# Antibody Fv design review: a bacterial NUDIX domain-containing protein

Target, a NUDIX domain-containing protein from bacteria: MAEKVYGFVLRDGEEERELLVFEHAGIPEAGLQVPGGTVEVGETPLQAVSREVLEESGLPLGGWEAATTFEANGQLWRCYVTTPAMVLPDTWRCEPLGPERAQGLRFEYRWTPLEGGDELAGAQEEARRAVAAFVAGRGG

Starting Fv, with heavy chain (HC) and light chain (LC) each numbered sequentially: VH: EVQLQQSGTVLARPGTSVKMSCKASGYTFTSDYMHWVKQRPGQGLEWIGSIYTSNGTSNYKQKFKGKAKLTAVTSASTAYMEVNSLTNEDSAVYYCTRDDFLSKSEYWGQGTLVTVSA VL: DIQMTQTTSSLSASLGDRVTIGCRASQDITMILNWYQQKPDGAVRLLIYYADRLQSGVPSRFSGSGSGTHFSLTISNLEQEDIGTYFCHQYVDLPYTFGSGTKLEIK

Backbone model:
Amino acid sequence: MAEKVYGFVLRDGEEERELLVFEHAGIPEAGLQVPGGTVEVGETPLQAVSREVLEESGLPLGGWEAATTFEANGQLWRCYVTTPAMVLPDTWRCEPLGPERAQGLRFEYRWTPLEGGDELAGAQEEARRAVAAFVAGRGG
Amino acid sequence: EVQLQQSGTVLARPGTSVKMSCKASGYTFTSDYMHWVKQRPGQGLEWIGSIYTSNGTSNYKQKFKGKAKLTAVTSASTAYMEVNSLTNEDSAVYYCTRDDFLSKSEYWGQGTLVTVSA
Amino acid sequence: DIQMTQTTSSLSASLGDRVTIGCRASQDITMILNWYQQKPDGAVRLLIYYADRLQSGVPSRFSGSGSGTHFSLTISNLEQEDIGTYFCHQYVDLPYTFGSGTKLEIK
């Protein structure tokens, strides 16, 4: 069974906690997403979330905490959260890394409120709500 | 072309401070990190800390907290490092390096030699 | 702190040789690792980023491999200009750390 990981990168905004999200340049129907992907053979979920976030956003982040795990689309989804100490840009464009060549896709990164912001695509919105509950449960 | 030009060699007395500079040219530095690296004679590279140039947010290796102070002046495209309470252990070459993960660009200054002697 | 270990401190090889320099991390750093070259005059440049990606302007005879805790830098068809010291460097977690370096000499 395929395992998927998703990286929820948080920062403390002026008024509220914010979540890092991206859009596919020129493909609005793909919706708003967080970086993630399939755990590969021989790879741990932590290795996978670090790799996917690096490949899809350019950010070399650690400090991942398991927030929720659930089934979606016949897959096991493992959602991790981090609030890095490093200052991250407000927006940027990323050509995702690939083994031999870019797929021609470009991701445009920005921040949205963790709660009350724009809705994420498909089952990722369910993941966002679970992550938000997890973060709130830790003291709020 | 992108270039980091560091200030010149410093000969200093123990107990004093030195402030060295790293001036960027060939780009406008506003939203990236400047890192500082120490190399004692005949030894390897040691990361000191980093500063986010637009807002001055800094991170330091623990041994350098209180010892080194990083600042940046974005209008002058210049980052600075001040090392206080100098001892012989501070005699080293100090490098600045610009790190921009997003564009995969990285540049190193030529190094500043600091020699501390009585 | 994540320790980066380069067990070979110096290496001697001939022009045209293929050399491999190893690096180990004390914990899993995935592939968030750079390789640097320091020339004898002290100049430092990035060769490889993300463990296996060639930096722009670096000759293709340089290549990187590995993930997790074991990494290698390979130099094929060694040239005189390749004299220097090679450092691995992790940038996944603070404080960022370097290996102790491997000095390459050409006999």
């Amino acid at each position: 069974m395929a395992e998927k990981v998703y990286g929820f990168v948080l920062r403390d905004g002026e008024e509220e906690r914010e979540l890092l999200v991206f859009e596919h340049a020129g493909i609005p129907e793909a919706g708003l997403q967080v970086p993630g992907g399939t755990v590969e053979v021989g790879e741990t979920p932590l290795q996978a979330v670090s790799r996917e976030v690096l490949e899809e956003s350019g950010l070399p982040l650690g400090g991942w905490e398991a927030a929720t795990t659930f089934e979606a689309n016949g897959q096991l989804w493992r959602c991790y959260v981090t609030t890095p100490a490093m200052v991250l840009p407000d927006t940027w464009r990323c050509e995702p890394l690939g083994p031999e060549r870019a797929q021609g896709l470009r991701f445009e990164y920005r921040w949205t409120p963790l709660e009350g912001g724009d809705e994420l695509a498909g089952a990722q919105e369910e993941a966002r709500r679970a992550v938000a509950a997890f973060v709130a449960g830790r003291g709020g | 072309e992108v270039q980091l030009q560091q200030s010149g060699t410093v000969l200093a007395r123990p107990g004093t401070s030195v402030k060295m500079s790293c001036k960027a040219s060939g780009y406008t530095f506003t939203s990236d990190y400047m890192h500082w690296v120490k190399q004692r004679p005949g030894q390897g590279l040691e990361w000191i800390g980093s500063i986010y140039t637009s807002n001055g947010t800094s991170n330091y290796k623990q041994k350098f907290k209180g010892k080194a102070k990083l600042t940046a002046v974005t209008s002058a495209s210049t980052a600075y490092m001040e090392v206080n309470s100098l001892t012989n252990e501070d005699s080293a070459v100090y490098y600045c390096t610009r790190d921009d993960f997003l564009s995969k660009s990285e540049y190193w200054g030529q190094g500043t030699l600091v020699t501390v002697s009585a | 702190d994540i320790q980066m270990t380069q067990t070979t401190s110096s290496l001697s090889a001939s022009l045209g040789d293929r050399v491999t320099i190893g690096c180990r991390a004390s914990q899993d750093i995935t592939m968030i690792l750079n390789w640097y070259q320091q020339k004898p005059d002290g100049a430092v440049r990035l060769l490889i980023y993300y463990a296996d990606r060639l930096q722009s302007g670096v000759p293709s005879r340089f290549s990187g491999s590995g993930s997790g805790t074991h990494f290698s830098l390979t130099i094929s068809n060694l040239e005189q200009e390749d004299i220097g010291t090679y450092f691995c460097h992790q940038y996944v977690d603070l404080p960022y750390t370097f290996g102790s370096g491997t000095k390459l000499e050409i006999k």

All structures and outcomes here are computational predictions, and none has been tested by experiment.

## 1. LC V92→Y

With LC V92→Y in CDR-L3, predicted affinity increases over the starting design. The valine only grazes target G62. Tyrosine lies along the target loop at G62, G63 and W64, and hydrogen bonds to the W64 backbone, while its own backbone pairs with that of G63. Glycines leave the main chain exposed, which probably suits a flat ring with a polar tip.

Elsewhere, HC Y33 gains a hydrogen bond to the target A85 backbone, LC D28 meets target L46, and HC L102 leaves target W92. This variant becomes the reference.

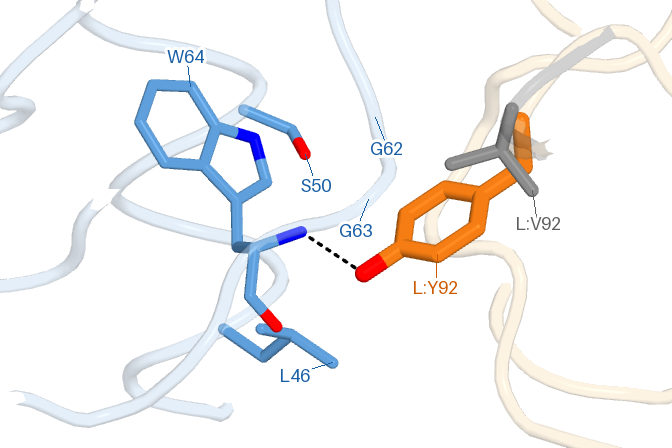
LC V92→Y near target L46, S50, G62, G63 and W64, with the old side chain in gray, the new one in orange and target residues in blue. In every panel, a dashed line is a polar contact in that particular model; the text counts only contacts that most of the models share.

## 2. HC T57→K and LC M31→F

Pairing HC T57→K in CDR-H2 with LC M31→F in CDR-L1 is computed to be favorable. Neither old residue holds a lasting contact in the reference. LC F31 now rests against S50, R51 and L54 on the target helix, where a ring can cover the leucine and the aliphatic stem of the arginine. HC K57 merely brushes target D12.

The phenylalanine looks like the larger contributor, but the swaps are not tested apart. Both carry forward into the new reference.

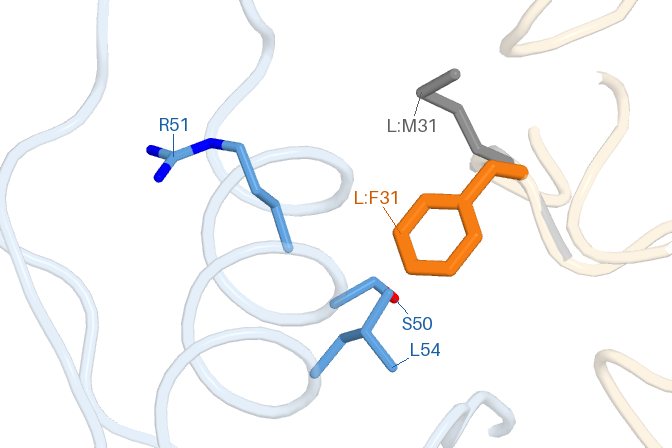
LC M31→F beside target S50, R51 and L54.

## 3. LC I32→T and LC Y92→L

The variant with LC I32→T in CDR-L1 and LC Y92→L comes out far behind in the prediction. The smaller, more polar threonine keeps target L61 but gives up P60. Leucine retains only target G62, losing the tyrosine's contacts with L46, G63 and W64 and the backbone bond to G63.

The pose also shifts: HC F101 trades target P60 and M86 for P89, HC L102 moves from target L59 to G58, and HC K57 meets target V87. Thinner coverage of the target's P60–W64 loop is a plausible cause, though the loss cannot be divided between the swaps. The reference stands.

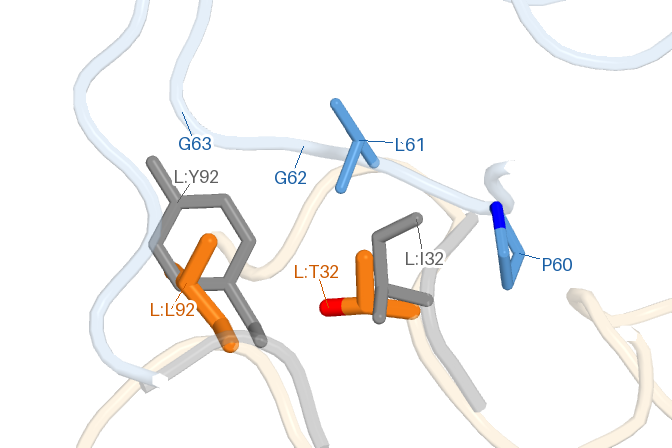
LC Y92→L and LC I32→T with target P60, L61, G62 and G63.

## 4. LC D28→G

Predicted affinity decreases sharply with LC D28→G in CDR-L1. The aspartate hydrogen bonds to target T44 and sits against L46, near the start of the helix. Glycine does neither, and nearby LC T30 also loses its contact with target L46 and its hydrogen bond to S50. This suggests that the aspartate helps position the loop as well as making its own contacts. The swap is dropped.

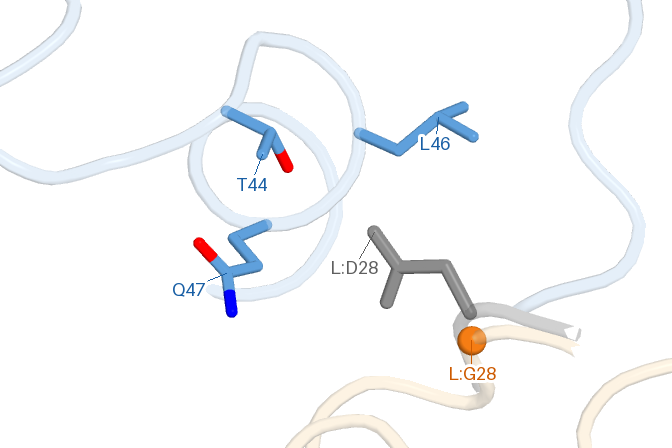
LC D28→G near target T44, L46 and Q47.

## 5. LC D28→F

LC D28→F is computed to be strongly unfavorable. In place of the aspartate's contacts with target T44 and L46, there is no reliable placement of the binder, so new contacts cannot be read. Phenylalanine is bulkier and lacks a side-chain hydrogen bond acceptor. Taken with the glycine result, this points to a need for compact, polar chemistry here. The reference keeps LC D28.

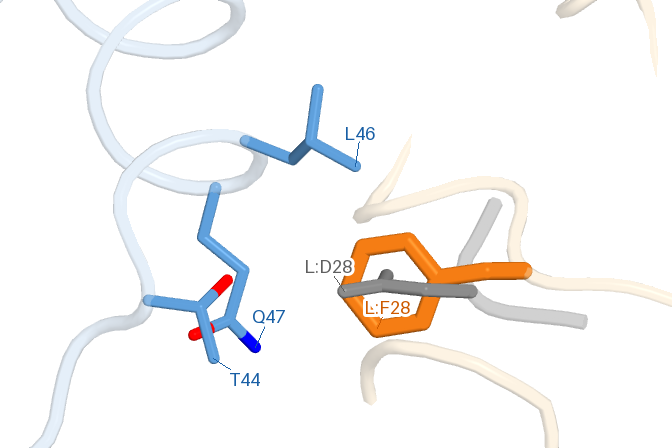
LC D28→F with target T44, L46 and Q47.

## 6. HC L102→Q and LC D28→Y

Combining HC L102→Q in CDR-H3 with LC D28→Y leaves the variant far behind in the prediction. In the reference, the leucine makes nonpolar contact with target L59 and P89, and the aspartate engages T44 and L46. The variant's binding arrangement is too uncertain to interpret.

Since a ring at LC 28 is already costly alone, the tyrosine could account for the result, and little can be concluded about the glutamine. Neither swap is kept.

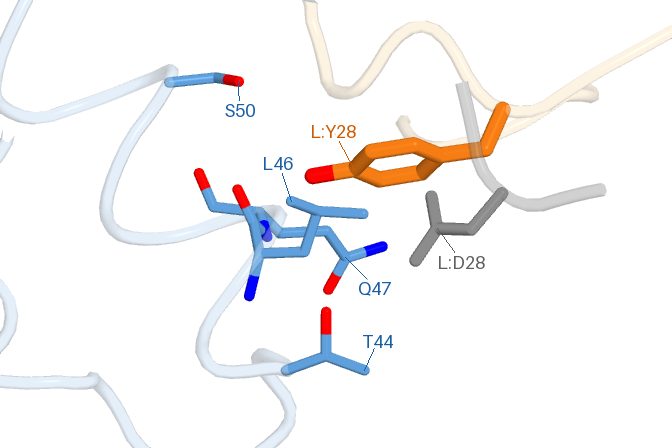
LC D28→Y near target T44, L46, Q47 and S50.

## 7. HC S31→F and HC Y33→M

Two CDR-H1 swaps, HC S31→F and HC Y33→M, together decrease predicted affinity. The serine only skims target V87, whereas phenylalanine reaches P89. Methionine stays against target M86 but loses the tyrosine's contact with A85 and its hydrogen bond to that backbone.

The missing hydroxyl and ring may cost more than the new proline contact returns, although neither swap is isolated. The reference is unchanged.

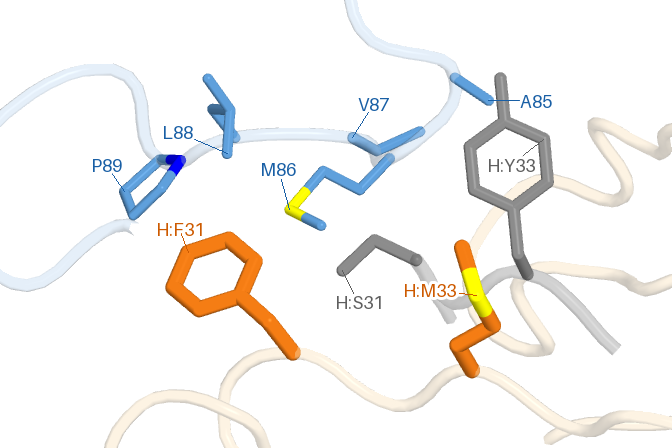
HC Y33→M and HC S31→F along target A85, M86, V87, L88 and P89.

## 8. HC Y33→M and HC N59→I

HC Y33→M with HC N59→I in CDR-H2 is computed to be unfavorable. Methionine again keeps target M86 without the bond to A85. Isoleucine, like the asparagine before it, makes only marginal contact with target A85. Farther away, HC L102 loses target P89 and LC I32 loses target P60.

The shared swap in this variant and the previous one casts suspicion on removing the tyrosine, without proving it responsible. Both swaps are set aside.

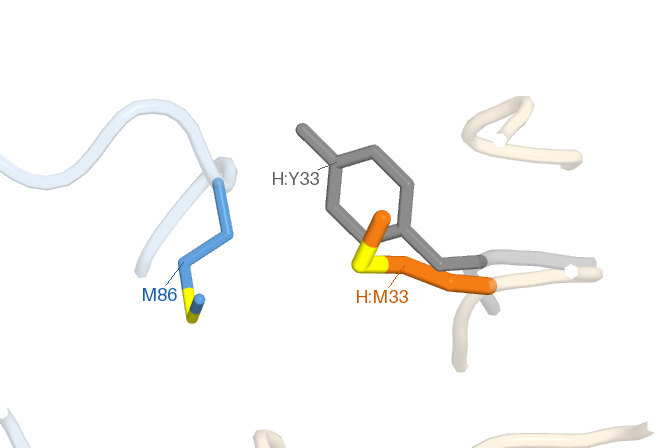
HC Y33→M next to target M86.

## 9. HC S31→R and HC L102→V

The prediction puts HC S31→R with HC L102→V behind the reference. Arginine finds no lasting partner in place of the serine's light touch on target V87. Valine is still hydrophobic but shorter than leucine, and it no longer reaches target L59 or P89. Lost reach is a reasonable explanation, though the arginine may contribute too. Neither carries forward.

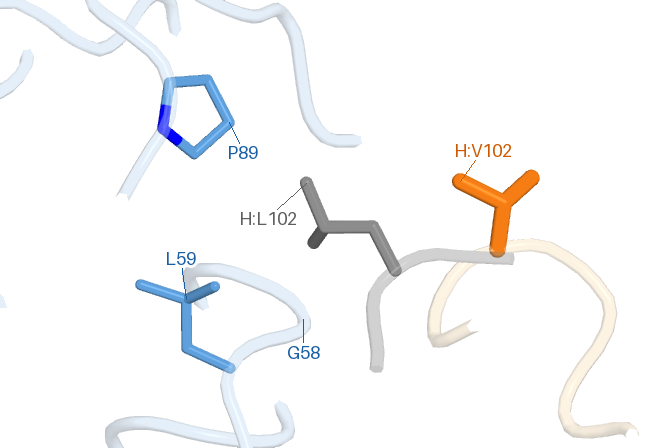
HC L102→V near target G58, L59 and P89.

## 10. LC I32→L and LC Y91→F

Predicted affinity increases when LC I32→L is combined with LC Y91→F in CDR-L3. Leucine preserves the isoleucine's contacts with target P60 and L61. Phenylalanine settles against target P60, which the tyrosine only grazes. A ring without a hydroxyl, beside a differently branched aliphatic neighbor, may fit the nonpolar proline better, but neither swap can be credited alone.

HC K57 also gains a hydrogen bond to the target A85 backbone, while HC F101 leaves target P60 and M86 and HC L102 leaves P89. Those CDR-H3 contacts therefore appear dispensable in this setting. The variant becomes the reference, with both swaps.

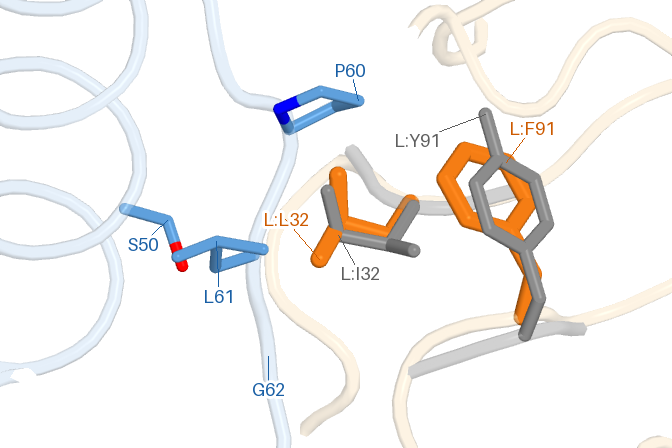
LC I32→L and LC Y91→F with target S50, P60, L61 and G62.

## 11. LC Y50→V

LC Y50→V in CDR-L2 comes out behind in the prediction. The tyrosine spans L54 on the target helix and P60 in the following loop, and valine maintains contact with neither. A small hydrophobic side chain is apparently too short to bridge them. LC Y50 stays.

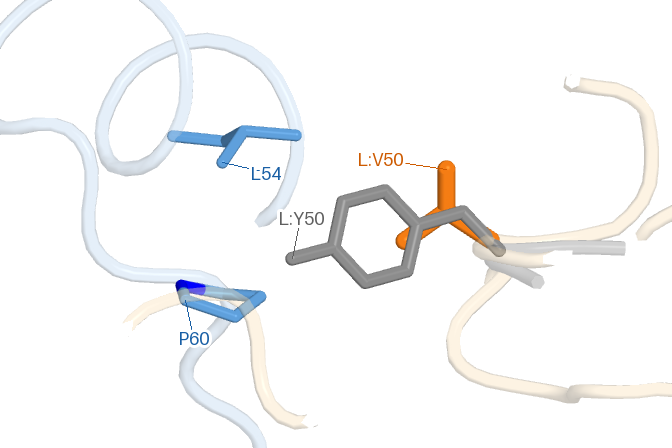
LC Y50→V near target L54 and P60.

## 12. HC Y33→L and LC L94→F

Making HC Y33→L together with LC L94→F in CDR-L3 decreases predicted affinity. In this reference, the tyrosine lies against target M86 and hydrogen bonds to the V87 backbone. Leucine keeps only the M86 contact. LC F94 meets target A85 just as the leucine there does, with no new partner for its extra bulk.

HC K57 exchanges its bond to the target A85 backbone for contact with V87. The lost backbone bonds are a likely cost, in keeping with the methionine variants. The reference is retained.

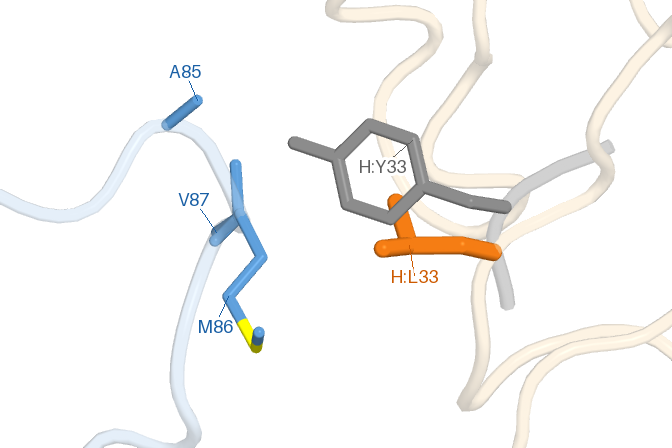
HC Y33→L beside target A85, M86 and V87.

## 13. LC D52→N and LC Q55→Y

With LC D52→N and LC Q55→Y, both in CDR-L2, predicted affinity is essentially unchanged. Neither position engages the target consistently before or after, which probably explains why removing a charge and adding a ring have so little net effect. The swaps are not adopted.

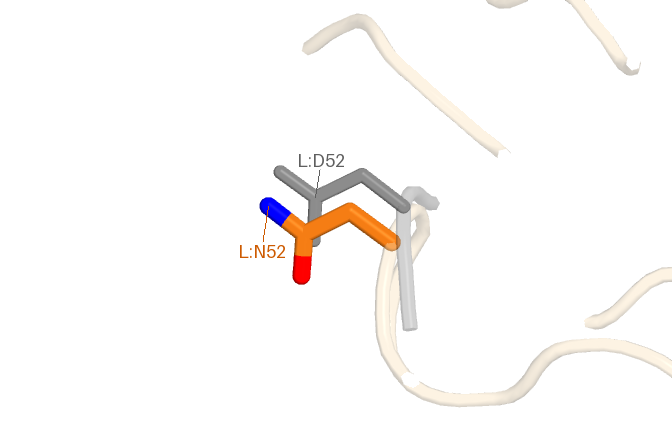
LC D52→N, with no target residue close enough to be drawn.

## 14. LC D28→N and LC L94→E

LC D28→N plus LC L94→E is computed to be strongly unfavorable. Asparagine preserves the contact with target L46, the aspartate's only persistent partner in this reference. Glutamate largely withdraws from target A85, a nonpolar residue better matched by leucine.

These modest contact changes do not explain so large a drop. Losing the charge at LC 28, adding one at LC 94, or both could matter. The reference keeps its residues.

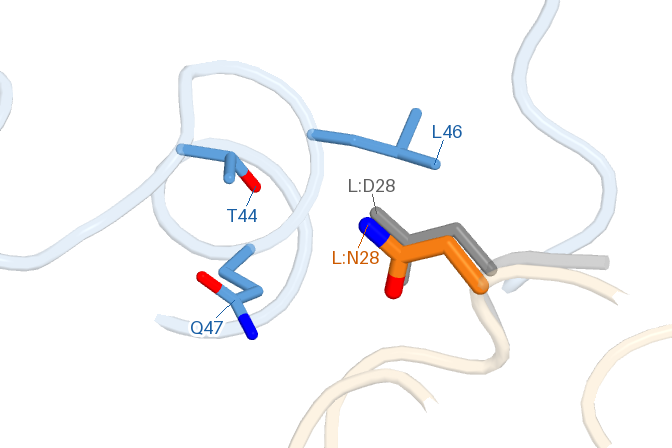
LC D28→N near target T44, L46 and Q47.

## 15. HC Y33→P

On its own, HC Y33→P decreases predicted affinity. Proline loses both the contact with target M86 and the bond to the V87 backbone. HC Y52 picks up M86, but HC K57 loses its bond to target A85.

Proline may also distort the CDR, yet every replacement tried here shares the loss of the tyrosine's hydrogen bond, which suggests that bond matters. The swap is not kept.

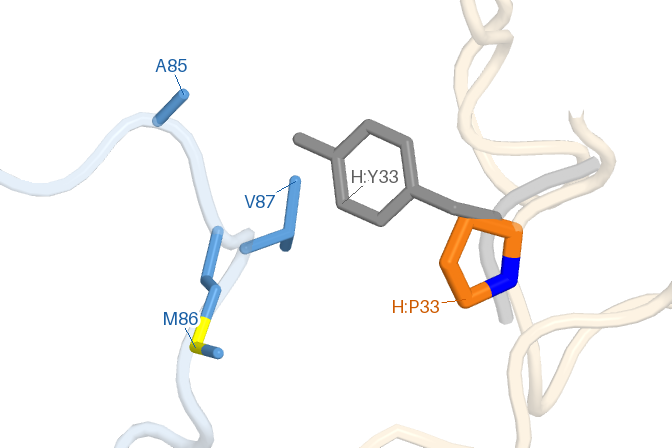
HC Y33→P with target A85, M86 and V87.

## What the predictions favor for this target

The best design is variant 10, carrying HC T57→K and LC M31→F, I32→L, Y91→F and V92→Y. It comes out far ahead of the start in the prediction, with a confidently modelled interface.

Final sequence: VH: EVQLQQSGTVLARPGTSVKMSCKASGYTFTSDYMHWVKQRPGQGLEWIGSIYTSNGKSNYKQKFKGKAKLTAVTSASTAYMEVNSLTNEDSAVYYCTRDDFLSKSEYWGQGTLVTVSA VL: DIQMTQTTSSLSASLGDRVTIGCRASQDITFLLNWYQQKPDGAVRLLIYYADRLQSGVPSRFSGSGSGTHFSLTISNLEQEDIGTYFCHQFYDLPYTFGSGTKLEIK

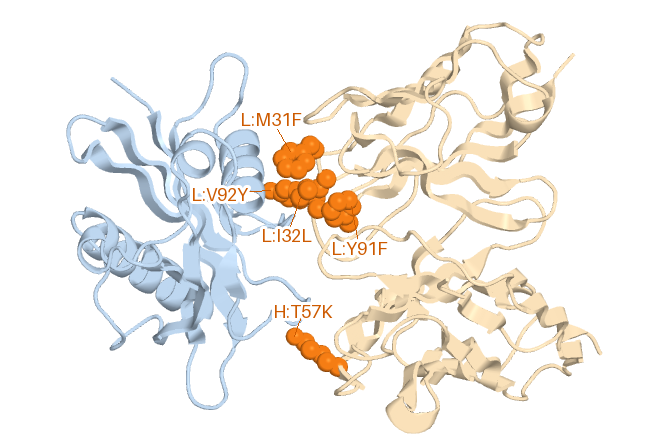
The final complex, with the target in pale blue, the binder in pale orange and side chains that differ from the start as orange spheres.

The predictions favor an LC that covers the target's L46–L54 helix and P60–W64 loop. On the helix, they favor aspartate at LC 28 beside L46, a small polar LC T30 bonding to S50, and an aromatic LC F31 over S50, R51 and L54. The ring of LC Y50 links L54 to P60, where nonpolar LC L32 and F91 gather. LC Y92 covers G62–W64 and bonds to the backbone, the only gain traced to a single swap.

Along target A85–V87, they favor side chains that can donate hydrogen bonds to the backbone, HC Y33 and K57, with nonpolar contact from HC Y52 and LC L94.

They disfavor replacing LC D28, especially with glycine or a ring, shortening LC Y50, and giving up the tyrosine at HC 33. Smaller residues at LC 32 and 92 and glutamate at LC 94 also look risky, though that evidence comes only from paired swaps.